Editing a minibinder against a MarR family regulator

The surface the binder covers is built mostly from helices, with stretches of isoleucine, phenylalanine and methionine set among polar and charged side chains. It belongs to a MarR family winged helix-turn-helix transcriptional regulator from Eubacteriales. The minibinder has 63 residues and three helices.

Target sequence: MREIDISSIFELNYIIENTFFSKLKDKFDFPDEIKDTHIKALIIINEGNKITMSQVSQKLNLVKGAFTPVANRLINFGFVEKMRCEEDKRVSYLSLTQAGSDFVTDLMGIITDDILNKINKLSDDEQEAYFAAIKFIVSTTKKIMD

Starting binder sequence: EESFEERGDNPFFLLRDLFVDSAKPIDSFGATFFFFVYLYKLAEGFSPKEAFREMFKEIRKFN

Co-folded model of the target and the binder:
């Protein structure tokens, strides 16, 4: 077995976080009413395409009843709508309003632009090699996870 | 409430806590991996919205 220097992996992770995971407050106007938990919920609802209250609560790993005020804040702010299932009155689905969908889309756009501006500091050849290395890391890491 | 204040407005850090059926939140290494998936999809020509969706599909498999 080849001897592996694990410190390089920790260093890479640290550099990636400090380079790309910057705070977005200066680049995106976050409403004061919208906190981290609300953003997580918006992301889950956006990907769930009509997901139930209990499913969102479970994905957020929240205790019983803790999601209700989060959902109500998002509904009152106009980002989320709640619809009752006619077949089962105990089931309520959540979906993004157009405003909620636009918020998530705009956030992802700002993040992507920030990332690409940083990558654009590399030459074209460096960018090509950079993305090839990322593709390799993703593919090999998936093998480890299996 | 998570005490992850200085990085709370970046969705890649927020994804660290998105676990379905798992007892463990995704740590910072998980966030970096999903960030790499996002970059890889952008390089394949996916739009930001599509790349994010592809990244989130990988997050679901992590469970």
């Amino acid at each position: 077995m080849r001897e592996i220097d694990i410190s390089s992996i920790f260093e890479l992770n640290y550099i990636i976080e400090n380079t790309f995971f910057s705070k977005l407050k200066d680049k995106f106007d976050f409403p004061d009413e919208i906190k981290d938990t609300h953003i997580k919920a918006l992301i889950i609802i956006n990907e769930g395409n009509k997901i139930t209250m209990s499913q969102v609560s479970q994905k957020l790993n929240l205790v019983k009843g803790a999601f209700t005020p989060v959902a109500n804040r998002l509904i009152n702010f106009g980002f989320v709508e709640k619809m009752r299932c006619e077949e089962d009155k105990r089931v309520s689905y959540l979906s993004l309003t157009q405003a909620g969908s636009d918020f998530v889309t705009d956030l992802m756009g700002i993040i992507t632009d920030d990332i690409l501006n940083k990558i654009n500091k590399l030459s074209d050849d460096e960018q090509e090699a950079y993305f090839a290395a990322i593709k390799f890391i993703v593919s090999t890491t998936k093998k480890i996870m299996d | 409430e998570e005490s992850f204040e200085e990085r709370g407005d970046n969705p890649f850090f927020l994804l660290r806590d998105l676990f379905v059926d798992s007892a463990k939140p995704i740590d910072s290494f998980g966030a970096t991996f999903f960030f790499f998936v996002y970059l890889y999809k952008l390089a394949e020509g996916f739009s930001p919205k599509e790349a994010f969706r592809e990244m989130f599909k990988e997050i679901r498999k992590f469970n």

All structures and effects on binding here are computed, not measured. Each step edits the parent, meaning the best design so far, and every edited position is the binder's.

Q: Does changing phenylalanine 36 to glutamate make a better binder than the starting design?

A: No, it is predicted to be a far poorer one. Phe36, in helix 2, rests against target Ile16, Ile134 and Ile137, and with glutamate there the binder has no reliable placement. In this parent, trading the ring for a charge among nonpolar side chains appears costly. The edit is dropped.

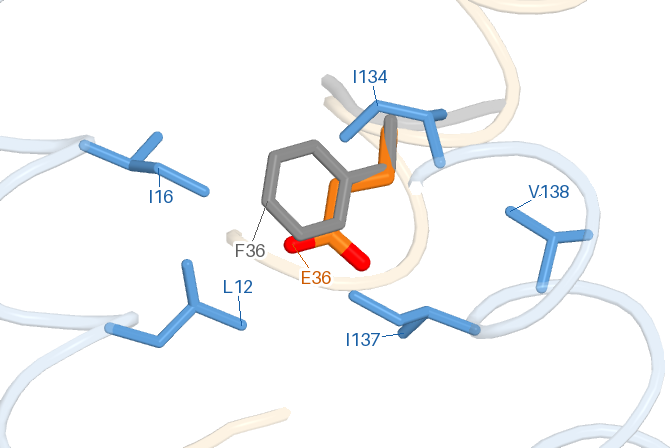
Phenylalanine 36 to glutamate, with the old side chain gray, the new one orange, and target residues including Ile16, Ile134 and Ile137 blue. Only one of the repeated predictions is pictured each time, with dashes for its possible hydrogen bonds; only those that persist from model to model count as bonds in the text.

Q: Is serine 22 to aspartate predicted to improve on the parent?

A: Yes, it is an improvement. Ser22, in the loop after helix 1, has no consistent partner, whereas Asp22 hydrogen bonds to target Gln58. A carboxylate readily accepts a hydrogen bond from an amide, which may explain the gain. Asp22 is carried forward.

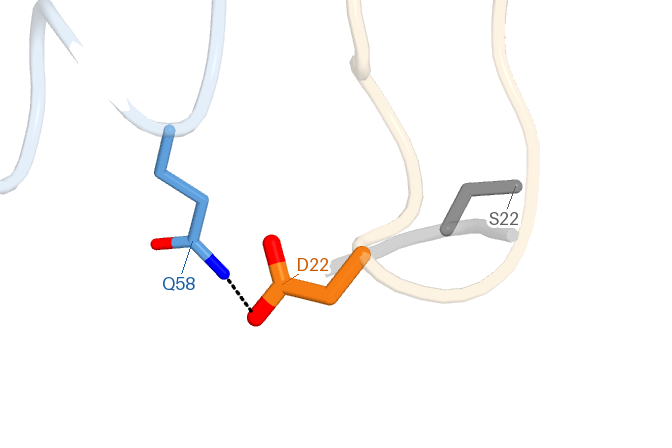
Serine 22 to aspartate, beside target Gln58.

Q: Following proline 11 to phenylalanine, leucine 18 to glutamate and threonine 32 to asparagine, how does the binder compare with the parent?

A: It is predicted to bind worse. In helix 1, Phe11 adds target Leu24 and Met108 to the proline's contacts, and Glu18 forms a salt bridge with target Lys40. In helix 2, Asn32 keeps the hydrogen bond to target Asn13 but loses Ile16. The added contacts do not explain the decline, and the parent stays.

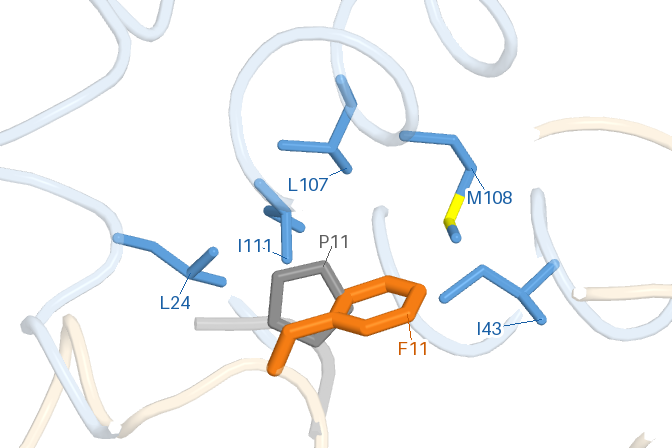
Proline 11 to phenylalanine, with target Leu24, Ile43, Leu107, Met108 and Ile111.

Q: Is the variant with threonine 32 to leucine and arginine 53 to serine an improvement?

A: No, it is a predicted setback. Leu32 touches target Leu12, Asn13 and Ile16 but lacks the hydroxyl that bonds to Asn13. In helix 3, Ser53 replaces a salt bridge to target Glu47 with a hydrogen bond. Either polar loss could matter, and neither edit is kept.

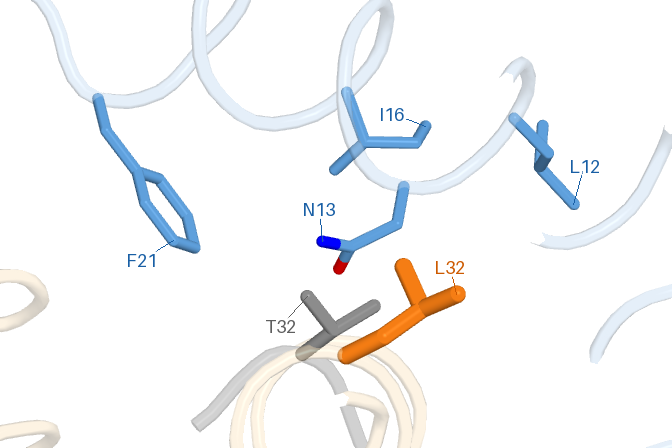
Threonine 32 to leucine, with target Leu12, Asn13, Ile16 and Phe21.

Q: Where do glycine 8 to serine, asparagine 10 to arginine and phenylalanine 19 to tyrosine land the binder relative to the parent?

A: Below it in predicted binding. In the opening loop, Ser8 still bonds to target Asp36 but loses a backbone link to Leu24, and Arg10 gives up hydrogen bonds to the target backbone at Phe20 and Ser22. Tyr19, in helix 1, loses hold of target Lys59 and Asn61. These losses may add up, and the parent stands.

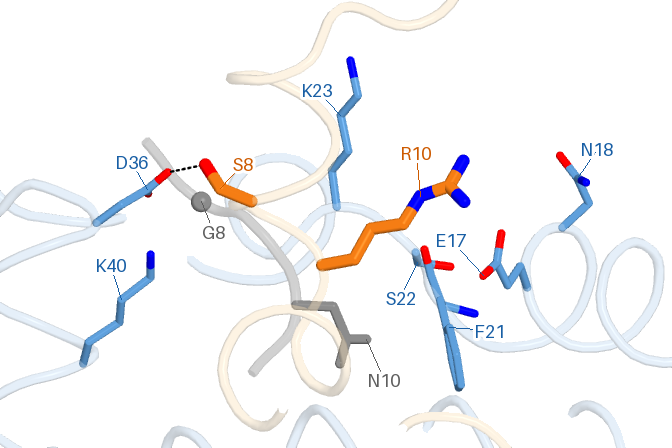
Asparagine 10 to arginine and glycine 8 to serine, near target Phe21, Ser22, Lys23 and Asp36.

Q: What is the expected consequence of phenylalanine 36 to glutamate, now that the parent carries Asp22?

A: Probably much weaker engagement. The ring's packing against target Ile16, Ile134 and Ile137 again gives way to an uncertain placement. Asp22 does not rescue the edit, which is dropped.

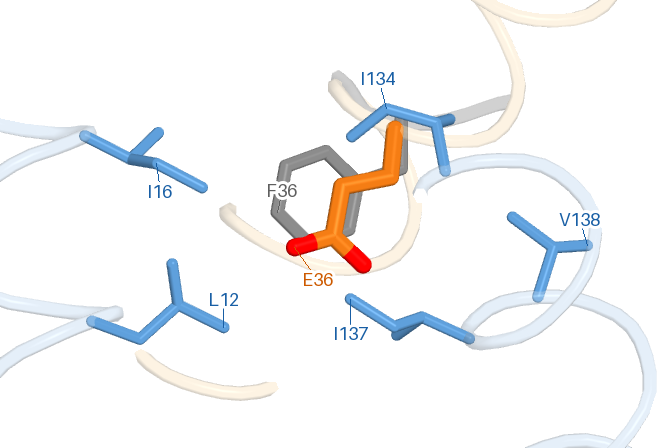
Phenylalanine 36 to glutamate, with target Leu12, Ile16, Ile134, Ile137 and Val138.

Q: Do glutamate 2 to methionine, leucine 18 to glutamate and phenylalanine 36 to tyrosine make a better binder?

A: No, the prediction is a poorer one. Near the chain's start, Met2 trades a salt bridge with target Arg73 for contact with Asn18. Glu18 loses the leucine's packing against target Ile44 and only grazes the surface. Tyr36 keeps the phenylalanine's partners, though its hydroxyl may suit them poorly. No single cause is isolated, and the parent remains.

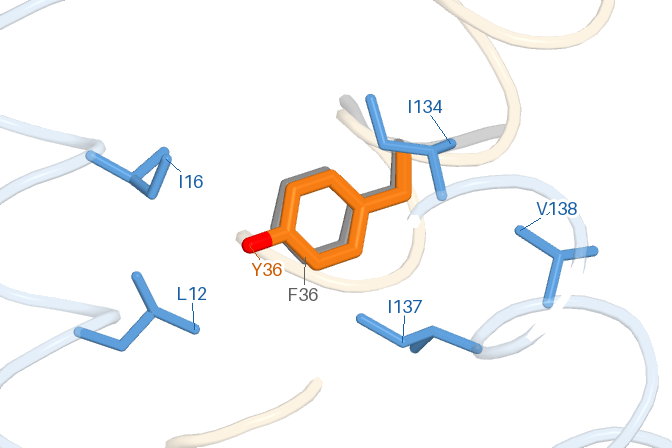
Phenylalanine 36 to tyrosine, near target Ile16, Ile134 and Ile137.

Q: Are phenylalanine 12 to leucine and leucine 39 to isoleucine predicted to improve on the parent?

A: No, they are a large setback. In helix 1, Leu12 retains target Phe21 but loses Met108 and Ile111. In helix 2, Ile39 adds target Ile115 and Phe131 to Ile134. Losing the ring may hurt, as may isoleucine's lower preference for helices. Both edits are discarded.

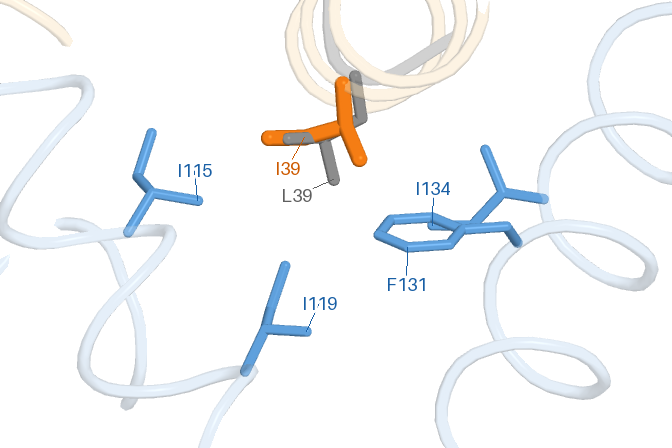
Leucine 39 to isoleucine, with target Ile115, Ile119, Phe131 and Ile134.

Q: Following phenylalanine 12 to methionine alone, how does the binder compare?

A: It is modelled as binding worse. Phe12 lies against target Phe21, Met108 and Ile111, while Met12 makes no lasting contact. Both are nonpolar, so the ring's size and shape seem to matter here. Phe12 stays.

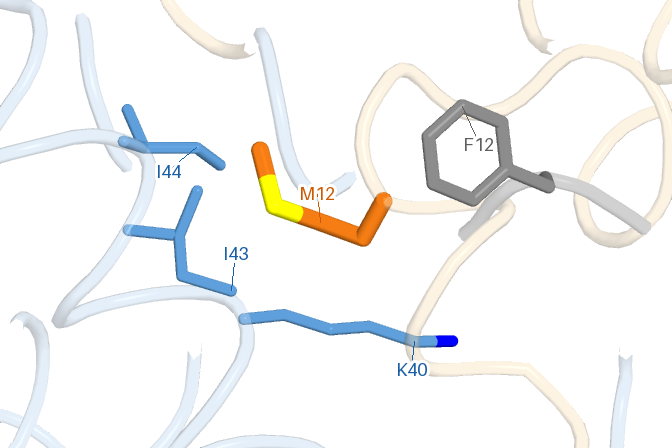
Phenylalanine 12 to methionine, with the old binder laid onto the new pose and target Lys40, Ile43 and Ile44 drawn.

Q: Is the combination of arginine 7 to histidine, phenylalanine 33 to leucine and phenylalanine 52 to tryptophan an improvement?

A: No, predicted binding falls. His7, in the opening loop, loses a salt bridge to target Asp32, though it also removes a like charge near Lys35. Leu33, in helix 2, no longer reaches target Val138, and Trp52, in helix 3, keeps target Met108 but loses Ile43. The phenylalanines may simply fit better, and the parent is retained.

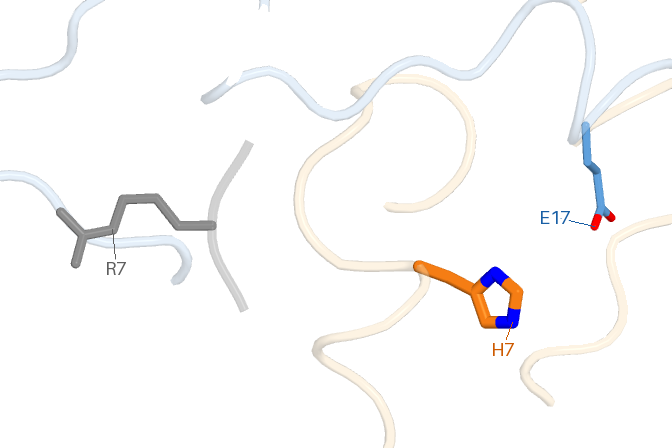
Arginine 7 to histidine near target Glu17, with the old binder laid onto the new pose.

Q: Where does the variant with glutamate 2 to alanine and phenylalanine 12 to leucine land?

A: Below the parent, by prediction. Ala2 cannot form the salt bridge to target Arg73, and Leu12 touches target Phe21 and Ile111 but not Met108. This fits a preference for the ring at position 12, although the lost charge may contribute. Neither edit is kept.

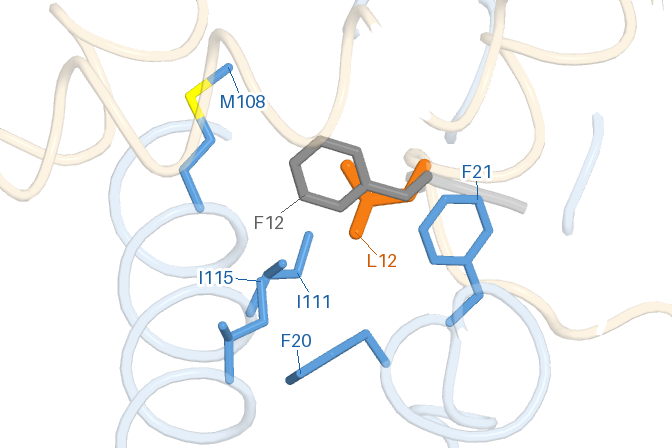
Phenylalanine 12 to leucine, near target Phe21, Met108 and Ile111.

Q: What should arginine 16 to leucine and leucine 18 to valine do to target engagement?

A: They are predicted to strengthen it greatly. Both sit in helix 1. Where Leu18 touches only target Ile44, Val18 meets Lys40, Ile43 and Ile44. Leu16 gives up a salt bridge to target Glu17 and finds no replacement, while binder Leu15 gains target Met108 and binder Phe19 gains target Glu47. The smaller valine may let the helix settle better, but the credit belongs to the pair, and both are carried forward.

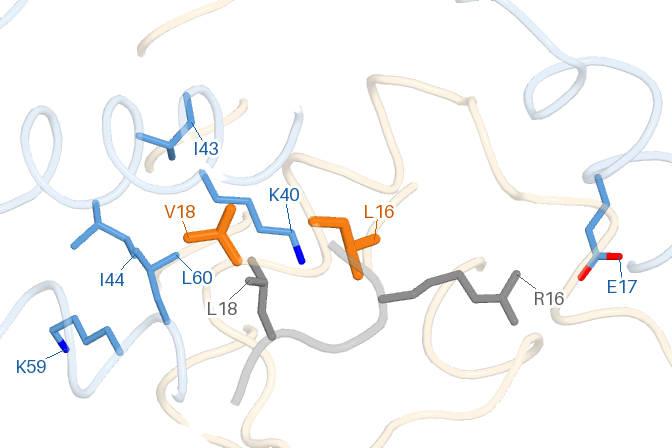
Leucine 18 to valine and arginine 16 to leucine, near target Glu17, Lys40, Ile43 and Ile44.

Q: Do arginine 7 to methionine, phenylalanine 52 to tyrosine and glutamate 58 to proline give a better binder than this new parent?

A: No, a far poorer one is predicted, with no dependable placement on the target. In the parent, Arg7 has no regular partner, Phe52 contacts target Met108 and Ile111, and Glu58 pairs with target Lys142. Proline removes that charge and may disrupt helix 3, while tyrosine brings a hydroxyl to a nonpolar patch. The edits are dropped.

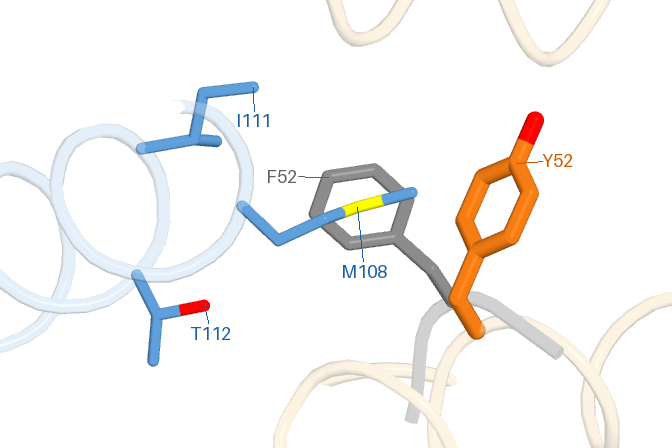
Phenylalanine 52 to tyrosine, with target Met108, Ile111 and Thr112.

Q: Are valine 37 to methionine, tyrosine 40 to alanine and proline 48 to histidine predicted to be an improvement?

A: No, they are a large setback. In helix 2, Met37 still meets target Val138, but Ala40 only brushes target Lys135, where the tyrosine rests. In helix 3, His48 keeps target Thr112 and exchanges Met108 and Gly109 for Leu116. Lost bulk at position 40 or a poorer fit at 48 could be responsible. The parent stands.

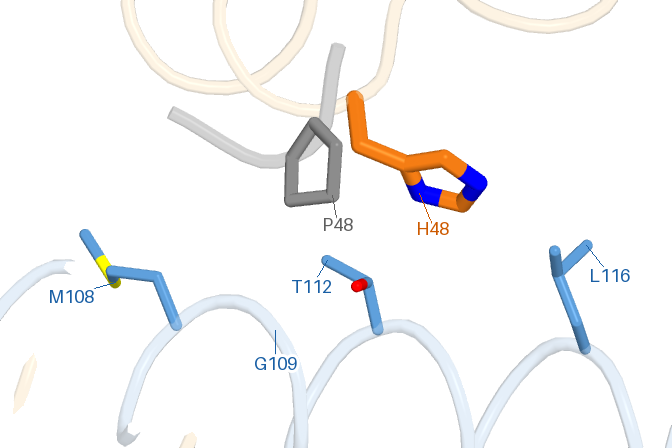
Proline 48 to histidine, with target Met108, Gly109, Thr112 and Leu116.

Q: Following serine 3 to arginine and serine 28 to threonine, how does the binder compare?

A: It is expected to bind far worse. Position 3, in the opening loop, has no stable contact in either form. In helix 2, Thr28 loses the serine's hydrogen bond to target Asn13, perhaps because of its added methyl group. That alone hardly explains so large a fall. Both serines stay.

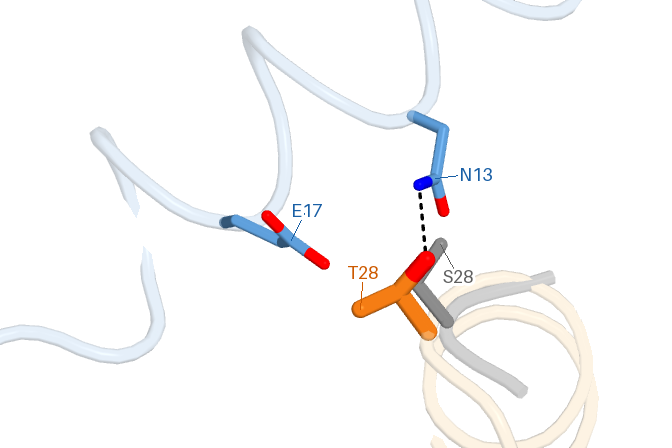
Serine 28 to threonine, with target Asn13 and Glu17.

Q: Is the variant with asparagine 10 to aspartate, alanine 43 to glycine and lysine 49 to arginine an improvement?

A: No, computed binding is weaker. Asp10 loses hydrogen bonds to the target backbone at Phe21 and Ser22, and Gly43, in helix 2, scarcely reaches target Phe131. Arg49, in helix 3, gains hydrogen bonds to target Asn46 and Thr105, apparently too little compensation. Glycine may also loosen its helix. The parent is unchanged.

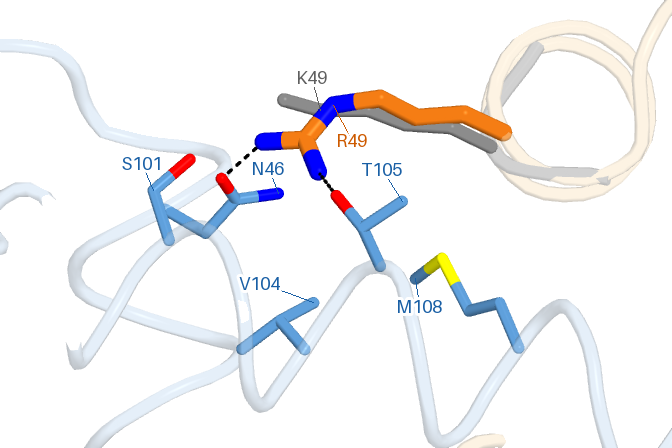
Lysine 49 to arginine, near target Asn46, Thr105 and Met108.

Q: Where do asparagine 10 to serine, phenylalanine 36 to glutamate and tyrosine 40 to leucine land the binder?

A: Above the parent in predicted binding. Leu40 spreads across target Ile134, Lys135 and Val138, where tyrosine meets only Lys135. Glu36 retains just target Ile134, and Ser10 keeps target Phe21 without the backbone hydrogen bonds. Leucine may make up for the missing ring, but this step does not isolate it. An edit that is very damaging alone in earlier parents is tolerated in this setting, and all three are carried forward.

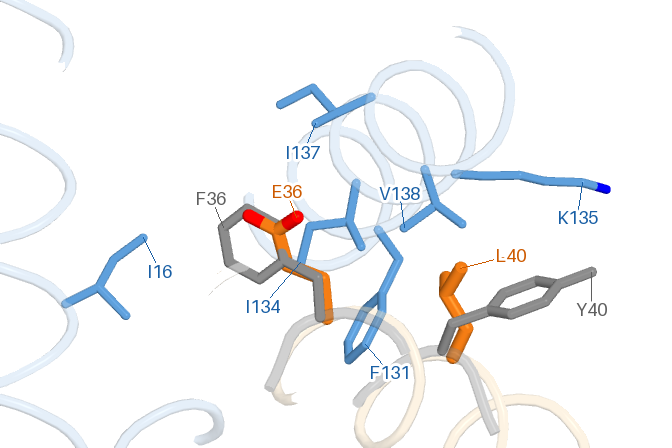
Phenylalanine 36 to glutamate and tyrosine 40 to leucine, near target Ile16, Ile134, Lys135 and Val138.

Q: What is the predicted consequence of glutamate 36 to histidine?

A: Probably no change in engagement. Either side chain touches target Ile134, which suggests that this parent has no particular need for a negative charge there. Glu36 stays.

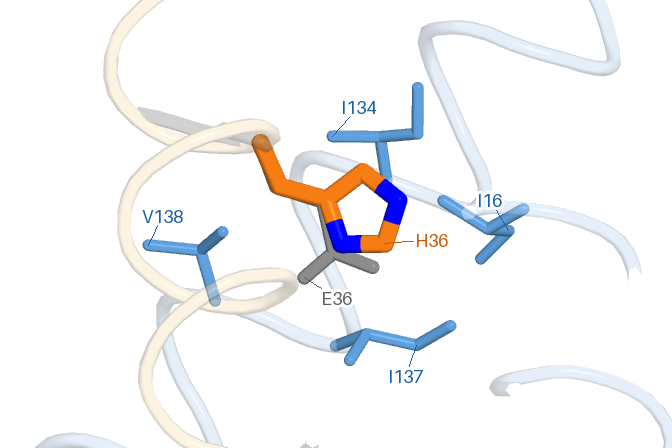
Glutamate 36 to histidine, with target Ile16, Ile134, Ile137 and Val138.

Q: Does leucine 15 to methionine make a better binder than the parent?

A: No, they are predicted to be on par. In helix 1, Met15 keeps target Ile43 and Met108 and adds Leu107 and Ile111. Meanwhile binder Phe19 loses target Ile43 and binder Thr32 loses target Ile16, so gains and losses may cancel. Leu15 stays.

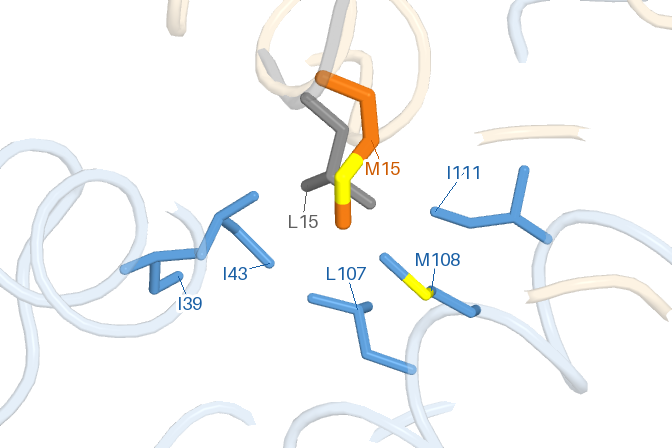
Leucine 15 to methionine, near target Ile43, Leu107, Met108 and Ile111.

The best design overall combines serine 22 to aspartate, arginine 16 to leucine, leucine 18 to valine, asparagine 10 to serine, phenylalanine 36 to glutamate and tyrosine 40 to leucine. It is predicted to bind far better than the starting design, through a confidently modelled interface.

Final binder sequence: EESFEERGDSPFFLLLDVFVDDAKPIDSFGATFFFEVYLLKLAEGFSPKEAFREMFKEIRKFN

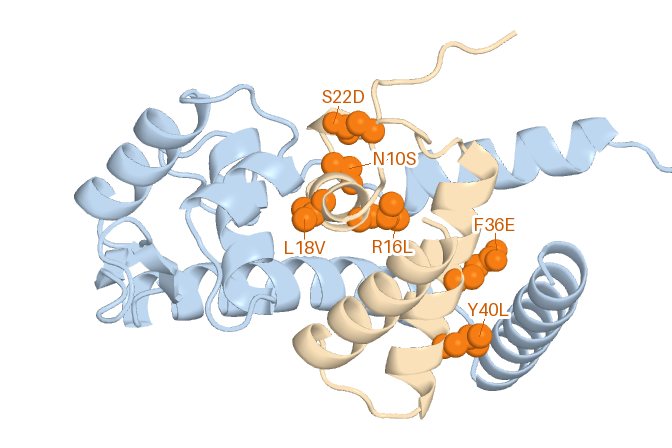
The final complex, with the target pale blue, the binder pale orange and side chains that differ from the start as orange spheres.

For this target, the predictions favor broad nonpolar packing from all three binder helices. In helix 1, that means an aromatic Phe12 against target Phe21 and Ile111, leucine or methionine at 15 against target Ile43 and Met108, and a compact Val18, alongside Leu16, with the valine on target Ile43 and Ile44. In helix 2, Phe33 and Leu40 cover the target helix running from Ile134 to Met145, while Phe29 and Phe35, never edited, cover the target stretch from Ile9 to Phe21. In helix 3, Pro48, Phe52 and Phe56 gather around target Met108.

The favored design also keeps polar partners around this packing. The small hydroxyl residues Ser28 and Thr32 bond to target Glu17 and Asn13 respectively, and Asp22 now bonds to target Asn61. Binder Asp9, Asp17, Arg53 and Glu58 form salt bridges with target Lys23, Lys40, Glu47 and Lys142, in that order.

The predictions disfavor replacing the ring at position 12, and glutamate at 36 in the early parents, although glutamate and histidine serve equally there in the final one. Glutamate at 18, threonine at 28, alanine at 40, and glycine or proline introduced into a helix appear only in losing combinations, so they call for caution without individual blame. Extra contacts at one position are no guarantee of a predicted gain, and each side chain is best judged together with its neighbors.